A binder for this site on the DUF2299 domain-containing protein from Archaeoglobales has to cover a β-sheet on which hydrophobic side chains lie among acidic and basic ones. Burying the former is favorable, but stripping water from the latter is costly unless the binder supplies polar partners in its place. All structures and binding effects described here come from computation, not from measurement.

Target sequence: MKDVVKSWLVEEGILKAEVPDENAEWHFLVEFPPNSKQMCDVIKLKHKDIVLVVSGIVLSDDHYKALHSLPEEKKRALIHRWKIDLLFRNAEFRMIPDAENVKQIEFQVPLYLEELTKSELMKALREVFKCKLYIIWSVNYEFEKRKDLDAMYL

Starting minibinder, 63 residues: MEYLVKKLSSEEYEKFLDKLGKIYSEKKVIINVSSIPYEDDDSYYVYIYTEKNEGGGIFKQLQ

The two are predicted to dock like this:
């Protein structure tokens, strides 16, 4: 299975490294999309027939301060909107340390080994990336206040 | 690609995220971070990936 997954990642041109990881059966670092500098981990768990596709967003200090300086009603509304919109995605998510004090949002797609295909792996990579983009775009829209960004949709 | 692997408690990981947020705000370098809380362990296993030539200074800040 390791060599099969590795071959898929090489075929797509997204394999960046084999990561030494004593807690995993094997661990690949993936750049997805290609040439995006967005990294994702593809990890086979030792004691489960599961491959995890994992990535996340850590807020910059500036964005963290901006979010947590909002009036409480606006902060709660934004975080609630993130939860509702992410509920409809296929990735599981965690807000770290918690939703009220969120600093990182981590996304995971677990893939069962017996049914793992190249198609399912690539779908999981896209799903995690889209979840990351959703948060990035939401944060940029709320806190960067760029006129040019708003005009780009016209 | 260079990487650093750290084992951190949940409390240490929160402090690490604060350091990381400051680095993102100050520097125009790409730092990719993954954390995986393996079963039966309160620890986070943190994987930090940077481009080559950003090495000792950034990793020193993150230690």
């Amino acid at each position: 299975m390791k060599d099969v997954v590795k071959s898929w990642l090489v075929e797509e041109g997204i394999l960046k490294a084999e990561v030494p990881d004593e807690n995993a059966e094997w661990h690949f670092l993936v750049e997805f999309p290609p040439n995006s500098k967005q990294m994702c981990d593809v990890i086979k768990l030792k004691h489960k027939d599961i491959v995890l596709v994992v990535s996340g967003i850590v807020l910059s200090d500036d964005h963290y301060k901006a979010l947590h300086s909002l009036p409480e009603e606006k902060k709660r509304a934004l975080i609630h909107r993130w939860k509702i919109d992410l509920l409809f995605r296929n990735a599981e998510f965690r807000m770290i340390p918690d939703a009220e004090n969120v600093k990182q949002i981590e996304f995971q797609v677990p893939l069962y080994l017996e049914e793992l295909t190249k198609s399912e792996l690539m779908k999981a990579l896209r799903e995690v990336f889209k979840c990351k983009l959703y948060i990035i775009w939401s944060v940029n829209y709320e806190f960067e206040k760029r006129k040019d960004l708003d005009a780009m949709y016209l | 690609m260079e990487y650093l692997v750290k084992k951190l408690s949940s409390e240490e990981y929160e402090k690490f995220l604060d350091k990381l947020g400051k680095i993102y705000s100050e520097k125009k370098v790409i730092i990719n971070v993954s954390s995986i809380p393996y079963e039966d362990d309160d620890s986070y296993y943190v994987y930090i990936y940077t481009e080559k030539n950003e090495g000792g200074g950034i990793f020193k800040q993150l230690q």

Mutations are always in the binder, and each mutant is compared with the parent, the best design up to that point.

With Tyr3→Met + Ser25→Tyr + Tyr45→Phe, affinity for the target is predicted to stay put. In strand 1, Met3 meets target Ala17 instead of Pro20. In helix 1, Tyr25 rests on target Asp62 but gives up the serine's hydrogen bonds to the backbone of Asp61 and Asp62. Phe45, in strand 3, still touches target Asn23. Gains and losses may cancel, and the parent is unchanged.

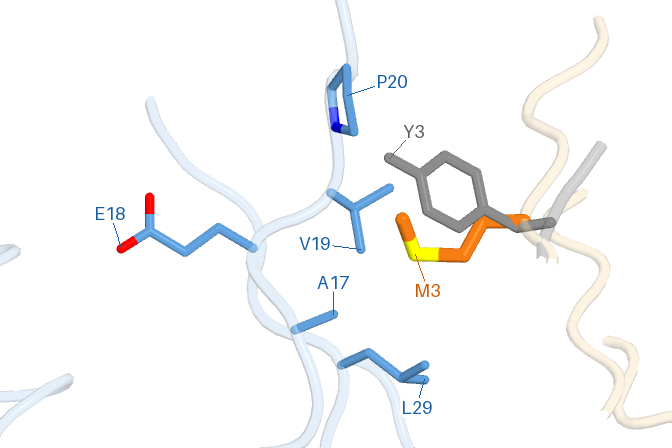
Tyr3→Met, with the old side chain in gray, the new one in orange, and target Ala17, Glu18, Val19, Pro20 and Leu29 in blue. Dashes in these pictures mark polar contacts in a single prediction; the text goes by what most predictions agree on, which may be fewer bonds.

Under Lys60→Glu, the interface is predicted to become stronger. Neither side chain at this helix 2 position keeps contact with the target, but a salt bridge appears between binder Asp18 and target Lys103. The charge reversal presumably acts indirectly, and it is carried forward.

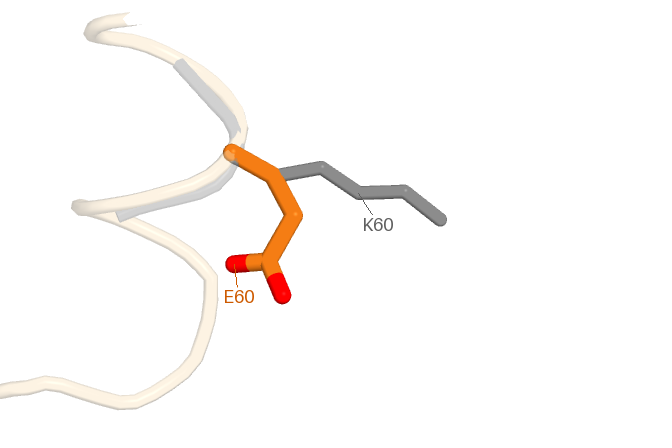
Lys60→Glu, with no target residue near enough to draw.

Under Tyr3→Met alone, predicted affinity goes up sharply. Where the tyrosine lies against only target Pro20, the flexible methionine also reaches Val19, which suggests a better fit to this nonpolar patch. The backbone of binder Ser35 also gains hydrogen bonds to target Arg94 and Glu106. This mutant becomes the parent. The companion mutations may mask the benefit in the first mutant, although its parent differs too.

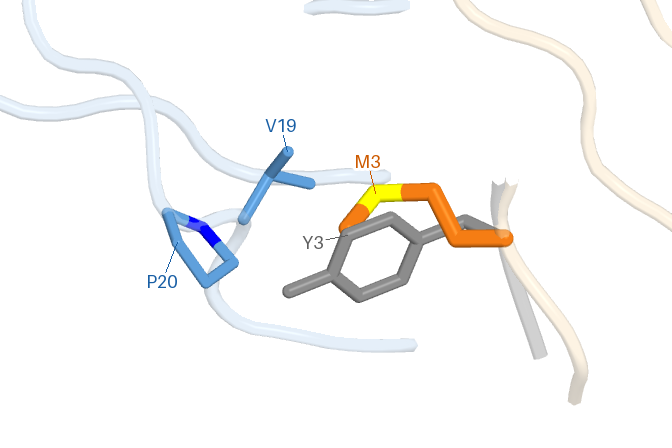
Tyr3→Met beside target Val19 and Pro20.

In the event of Lys22→Leu + Ile36→Met + Tyr47→Arg, affinity is expected to decrease greatly. In the parent, Lys22 touches target Asp61, Ile36 meets target Ile43, and Tyr47 lies against target Val19, Asp21 and His27, hydrogen bonding to Asp21. The mutant cannot be placed reliably on the target, so there are no new contacts to show which mutation is responsible.

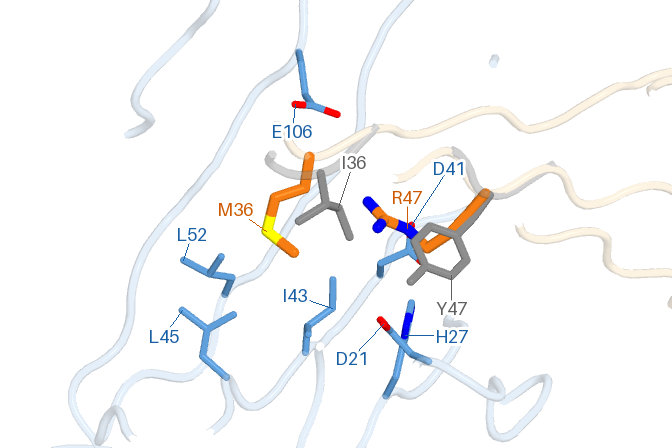
Tyr47→Arg + Ile36→Met among target residues including Asp21, His27, Asp41 and Ile43.

Under Asp18→Glu + Tyr47→His + Tyr49→Lys, the interface is expected to become much weaker. The mutations alter the salt-bridge partner of target Lys103 and replace neighboring tyrosines on strand 3, of which Tyr49 covers target Val19 and Leu29 and hydrogen bonds to Asp41. Lost aromatic packing is a plausible cause, but no trustworthy bound structure emerges to confirm it.

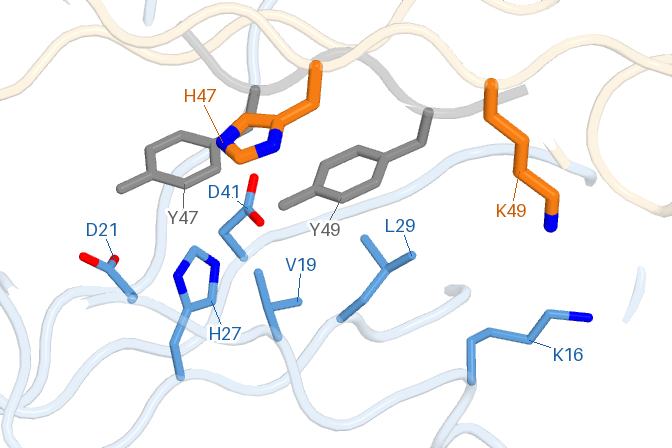
Tyr47→His + Tyr49→Lys laid onto the parent's pose, near target Val19, Asp21, His27, Leu29 and Asp41.

Under Tyr24→Leu, computed affinity goes down. This helix 1 position still contacts target Val58 and Ser60, but binder Glu14 and Asp18 lose their salt bridges to target Lys103. The shorter, branched side chain may seat the helix differently, with consequences several turns away.

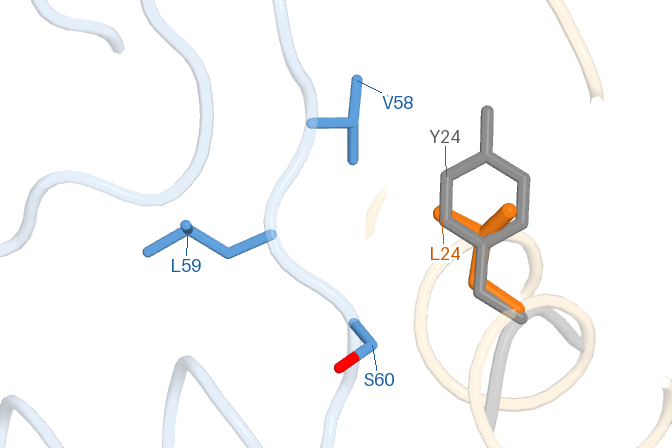
Tyr24→Leu next to target Val58, Leu59 and Ser60.

With Met1→Phe + Lys22→Thr + Pro37→Gln, affinity is predicted to decrease. Locally, each looks reasonable: Phe1 adds target Lys16 and Leu29 to the existing Met39 contact, Thr22 hydrogen bonds to target Asp61, and Gln37 to target Arg94. However, binder Glu14 parts from target Lys103, and the binder's Ser35 backbone loses its bond to target Arg94. The new contacts apparently fail to repay what is disturbed.

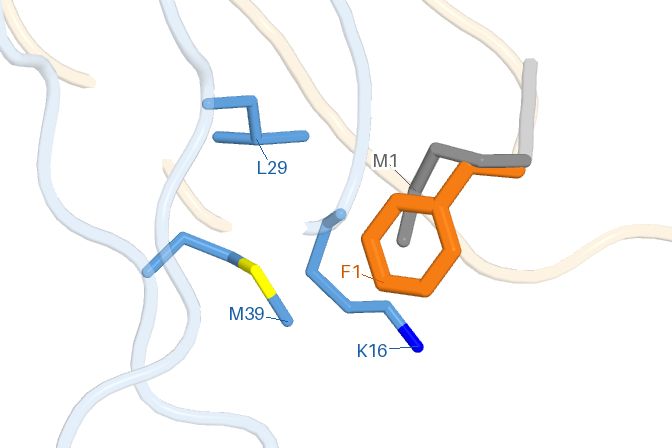
Met1→Phe with target Lys16, Leu29 and Met39.

Under Gln63→Glu, the modelled interface becomes weaker. The mutation adds a negative charge at the binder's C-terminus, which has no lasting contact with the target before or after. The contacts do not explain this result.

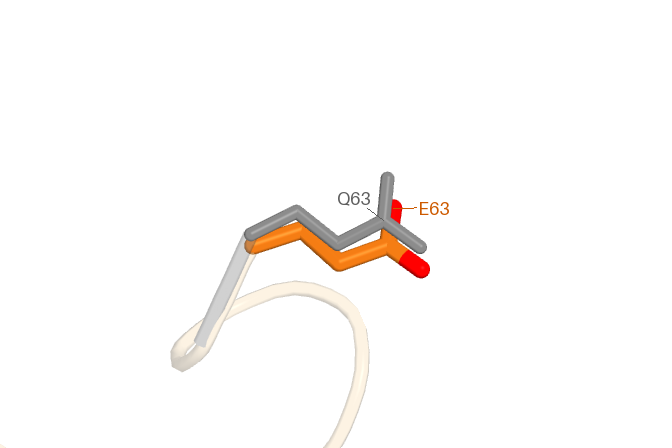
Gln63→Glu, with no target residue within drawing range.

Under Tyr24→Val + Asn32→Phe + Tyr44→Glu, predicted affinity goes down steeply. Val24 no longer reaches target Val58 and Ser60. In strand 2, Phe32 lies against target Lys37 and Met39 but cannot reproduce the asparagine's hydrogen bonds to their backbone. Glu44 exchanges packing against target Ile96 for a salt bridge to Arg94, and the bridges to target Lys103 disappear. Any of these losses could contribute.

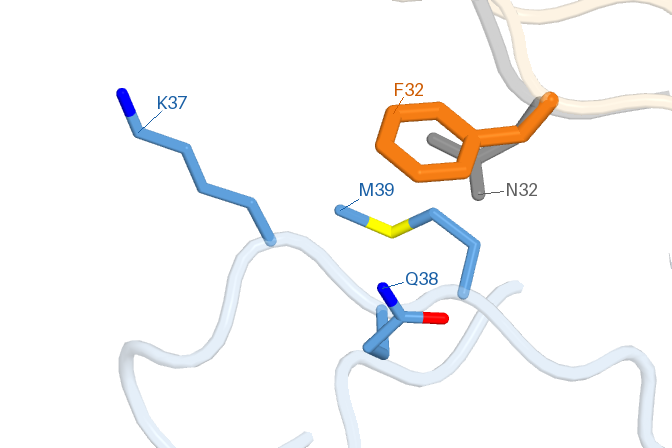
Asn32→Phe alongside target Lys37, Gln38 and Met39.

In the event of Glu14→Ile + Tyr38→Ser + Tyr47→Thr, affinity is expected to stay about level. Ile14 remains against target Pro97 and Lys103 without the salt bridge, Ser38 lets go of target Asp21, Asn23 and Leu45, and Thr47 touches target His27 and Asp41 with no bond to Asp21. New packing, including binder Met3 on target Ala17 and binder Val5 on target Asp21, may compensate. The parent stays, though none of the replaced side chains seems indispensable.

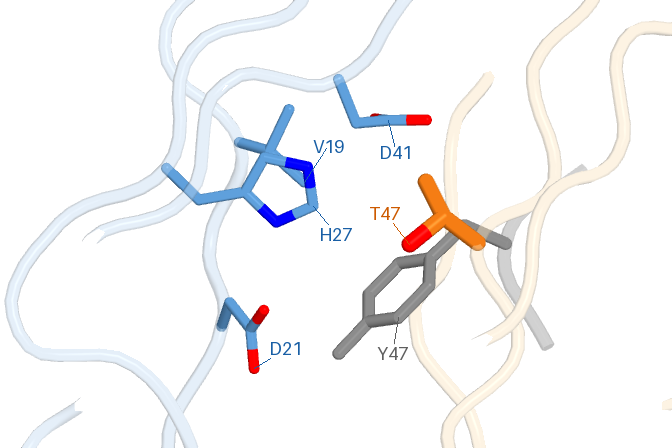
Tyr47→Thr amid target Val19, Asp21, His27 and Asp41.

Under Leu17→Tyr + Ser25→Arg + Pro37→Glu, the interface is predicted to become far weaker. Tyr17 gains a hydrogen bond to the backbone of target Leu59 but leaves Gln104. Arg25 trades the serine's bonds to the target backbone for a salt bridge with Asp61, and comes near the like charge of target Lys65. Glu37 pairs with target Arg94. Binder Tyr13 and Glu14 both lose packing, which suggests that the larger residues together displace helix 1.

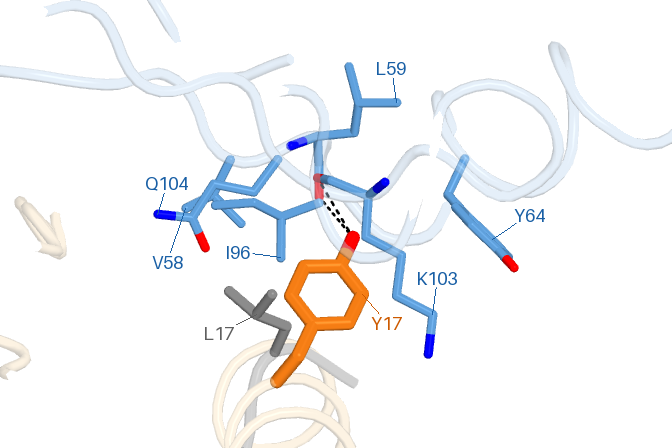
Leu17→Tyr among target residues including Val58, Leu59, Lys103 and Gln104.

Under Gly21→Ser + Ile30→Leu + Tyr45→Phe, computed affinity goes down a long way. Ser21 hydrogen bonds to target Lys103 and the Leu59 backbone, replacing the glycine's main-chain bond to target Asp61. Leu30 stays on target Lys37, and Phe45 touches target Glu22 as well as Asn23. Binder Tyr13 and Glu14 again lose contacts, but the loss cannot be assigned to one mutation.

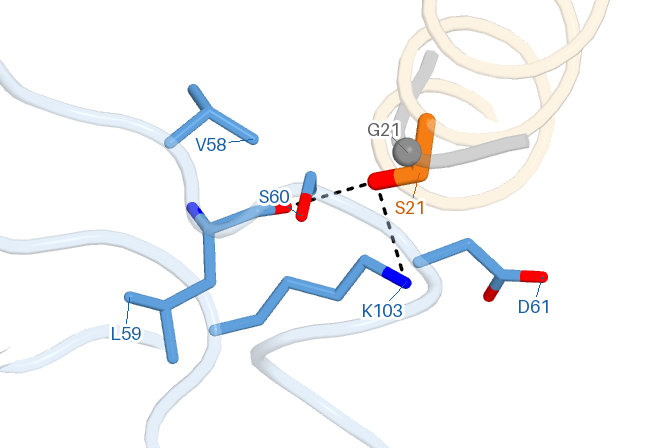
Gly21→Ser beside target Val58 through Asp61 and Lys103.

With Leu20→Trp + Pro37→Gln + Tyr44→Asn, affinity is predicted to decrease severely. In the parent, Leu20 rests on target Val58, Pro37 on target Arg94 and Tyr44 on target Ile96. Tryptophan may be too bulky for its place on helix 1, and asparagine offers little nonpolar surface. Both ideas remain conjecture, since the mutant yields no dependable bound arrangement.

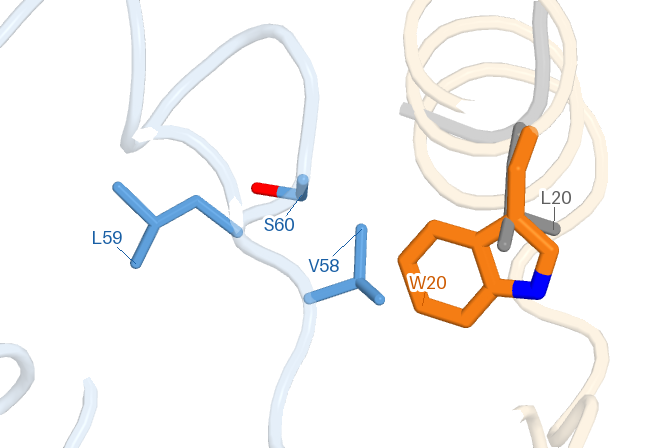
Leu20→Trp near target Val58, Leu59 and Ser60.

Under Phe16→Thr + Leu20→Val + Tyr24→Met, the interface is expected to become stronger. All three lie in helix 1. Position 16 remains out of steady contact, Val20 still meets target Val58, and Met24 retains target Val58 and Ser60. Binder Val33 now joins the packing on target Val58 and makes a backbone hydrogen bond to Gln104, although some contacts elsewhere lapse. Less bulk may let strand 2 settle closer, while the long, unbranched methionine may fill position 24 better than leucine or valine. No one mutation can be credited, and the three are carried forward together.

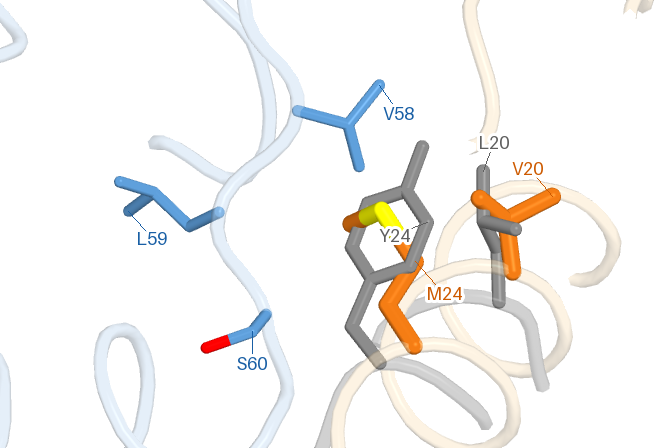
Tyr24→Met + Leu20→Val against target Val58, Leu59 and Ser60.

Under Ser35→Lys, predicted affinity goes down drastically. The serine, in strand 2, hydrogen bonds to both target Arg94 and Glu106, and its backbone also bonds to Glu106. Lysine loses these bonds and brings a positive charge close to Arg94, while helix 1 sheds packing on target Ile96, Pro97 and Lys103. A small hydroxyl that can both donate and accept appears to suit this oppositely charged pair far better than a long cation.

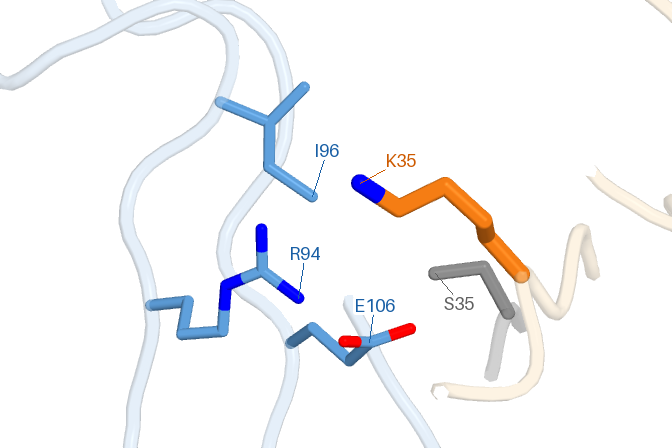
Ser35→Lys with target Arg94, Ile96 and Glu106.

In the event of Gly21→Ser alone, affinity is expected to stay put. The main-chain bond to target Asp61 survives this time, and the hydroxyl adds bonds to the backbone of target Leu59 and Asp61. These may merely repay the cost of burying it, and the parent keeps its glycine. The result suggests that serine alone does not account for the earlier loss with Ile30→Leu + Tyr45→Phe, although helix 1 has changed since then.

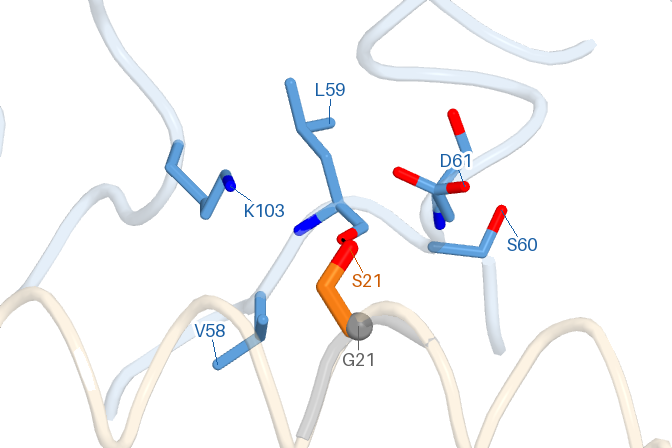
Gly21→Ser near target Val58, Leu59, Ser60, Asp61 and Lys103.

Under Tyr38→Asp + Asp40→Glu + Phe59→Ile, the modelled interface becomes stronger. In this parent Tyr38 only grazes target Asn23, and Asp38 has no lasting contact. Positions 40 and 59 have none before or after. The gains appear along strand 2, where binder Ser34, Ile36 and Pro37 settle against target Val54, Leu52 and Arg94, respectively, while binder Leu17 leaves target Ile96. The effect seems indirect, perhaps a reseating of the strand, and all three mutations pass into the new parent.

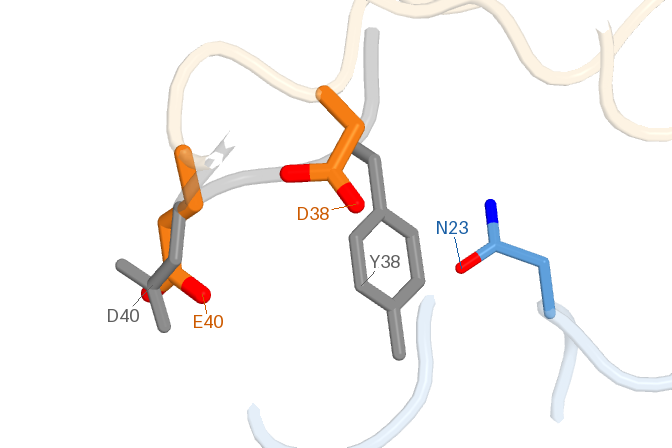
Tyr38→Asp + Asp40→Glu with target Asn23.

Under Gly21→Arg + Tyr47→Asn + Tyr49→Ile, computed affinity goes down. Arg21 keeps the main-chain bond to target Asp61, adds a salt bridge to it and lies along Leu59, Ser60 and Tyr64, but also approaches the positive charge of target Lys103. Asn47 bonds to target Asp41 in place of the tyrosine's contacts with Asp21, His27 and Ile43. Ile49 retains only target Leu29, losing the hydrogen bonds to His27 and Asp41. The thinner coverage of the sheet plausibly outweighs what the arginine adds.

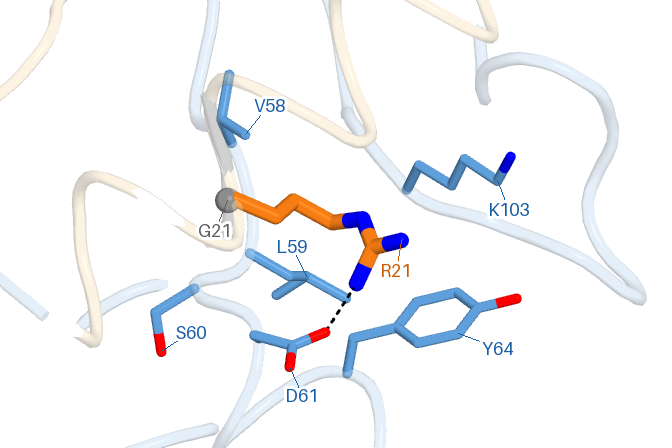
Gly21→Arg among target residues including Leu59, Ser60, Asp61, Tyr64 and Lys103.

The best design overall carries Tyr3→Met + Phe16→Thr + Leu20→Val + Tyr24→Met + Tyr38→Asp + Asp40→Glu + Phe59→Ile + Lys60→Glu. It is predicted to bind far better than the starting minibinder, and its interface is modelled with confidence.

Final sequence: MEMLVKKLSSEEYEKTLDKVGKIMSEKKVIINVSSIPDEEDDSYYVYIYTEKNEGGGIIEQLQ

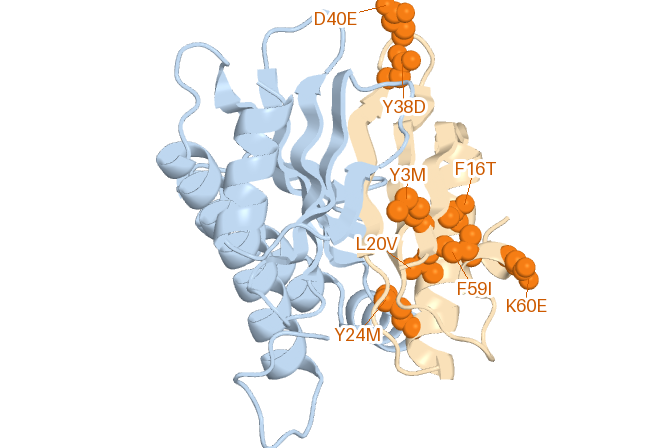
The final complex, with the target in pale blue, the binder in pale orange, and side chains that differ from the start as orange spheres.

The predictions favor a binder that covers the target's nonpolar patches with side chains of fitting size. Methionine is preferred to tyrosine at binder position 3, against target Val19. Around target Val58, the favored set is binder Leu17, Val20, Met24 and Val33. Leucine at 24 fares worse than tyrosine, and combinations that put a large aromatic at 17 or 20 fare much worse than their parent.

At the polar parts of the site, the predictions favor well-placed hydrogen bonds. The clearest case is binder Ser35, which serves target Glu106 and where lysine should be avoided. Binder Gly21, Ser25 and Asn32 bond to the target backbone, with serine also tolerated at 21. On strand 3, binder Tyr47 and Tyr49 combine ring packing with bonds to target Asp21, His27 and Asp41. Threonine at 47 is tolerated in one combination, but both mutants that replace the two tyrosines together lose predicted affinity.

Acidic side chains at binder positions 14 and 18 pair with target Lys103, and these bridges lapse in many of the poorer mutants, although Glu14 is replaceable in one combination. New salt bridges elsewhere do not rescue mutants that disturb the existing contacts. Positions away from the interface, such as binder 60 and 63, can shift predicted affinity in either direction and should not be assumed neutral.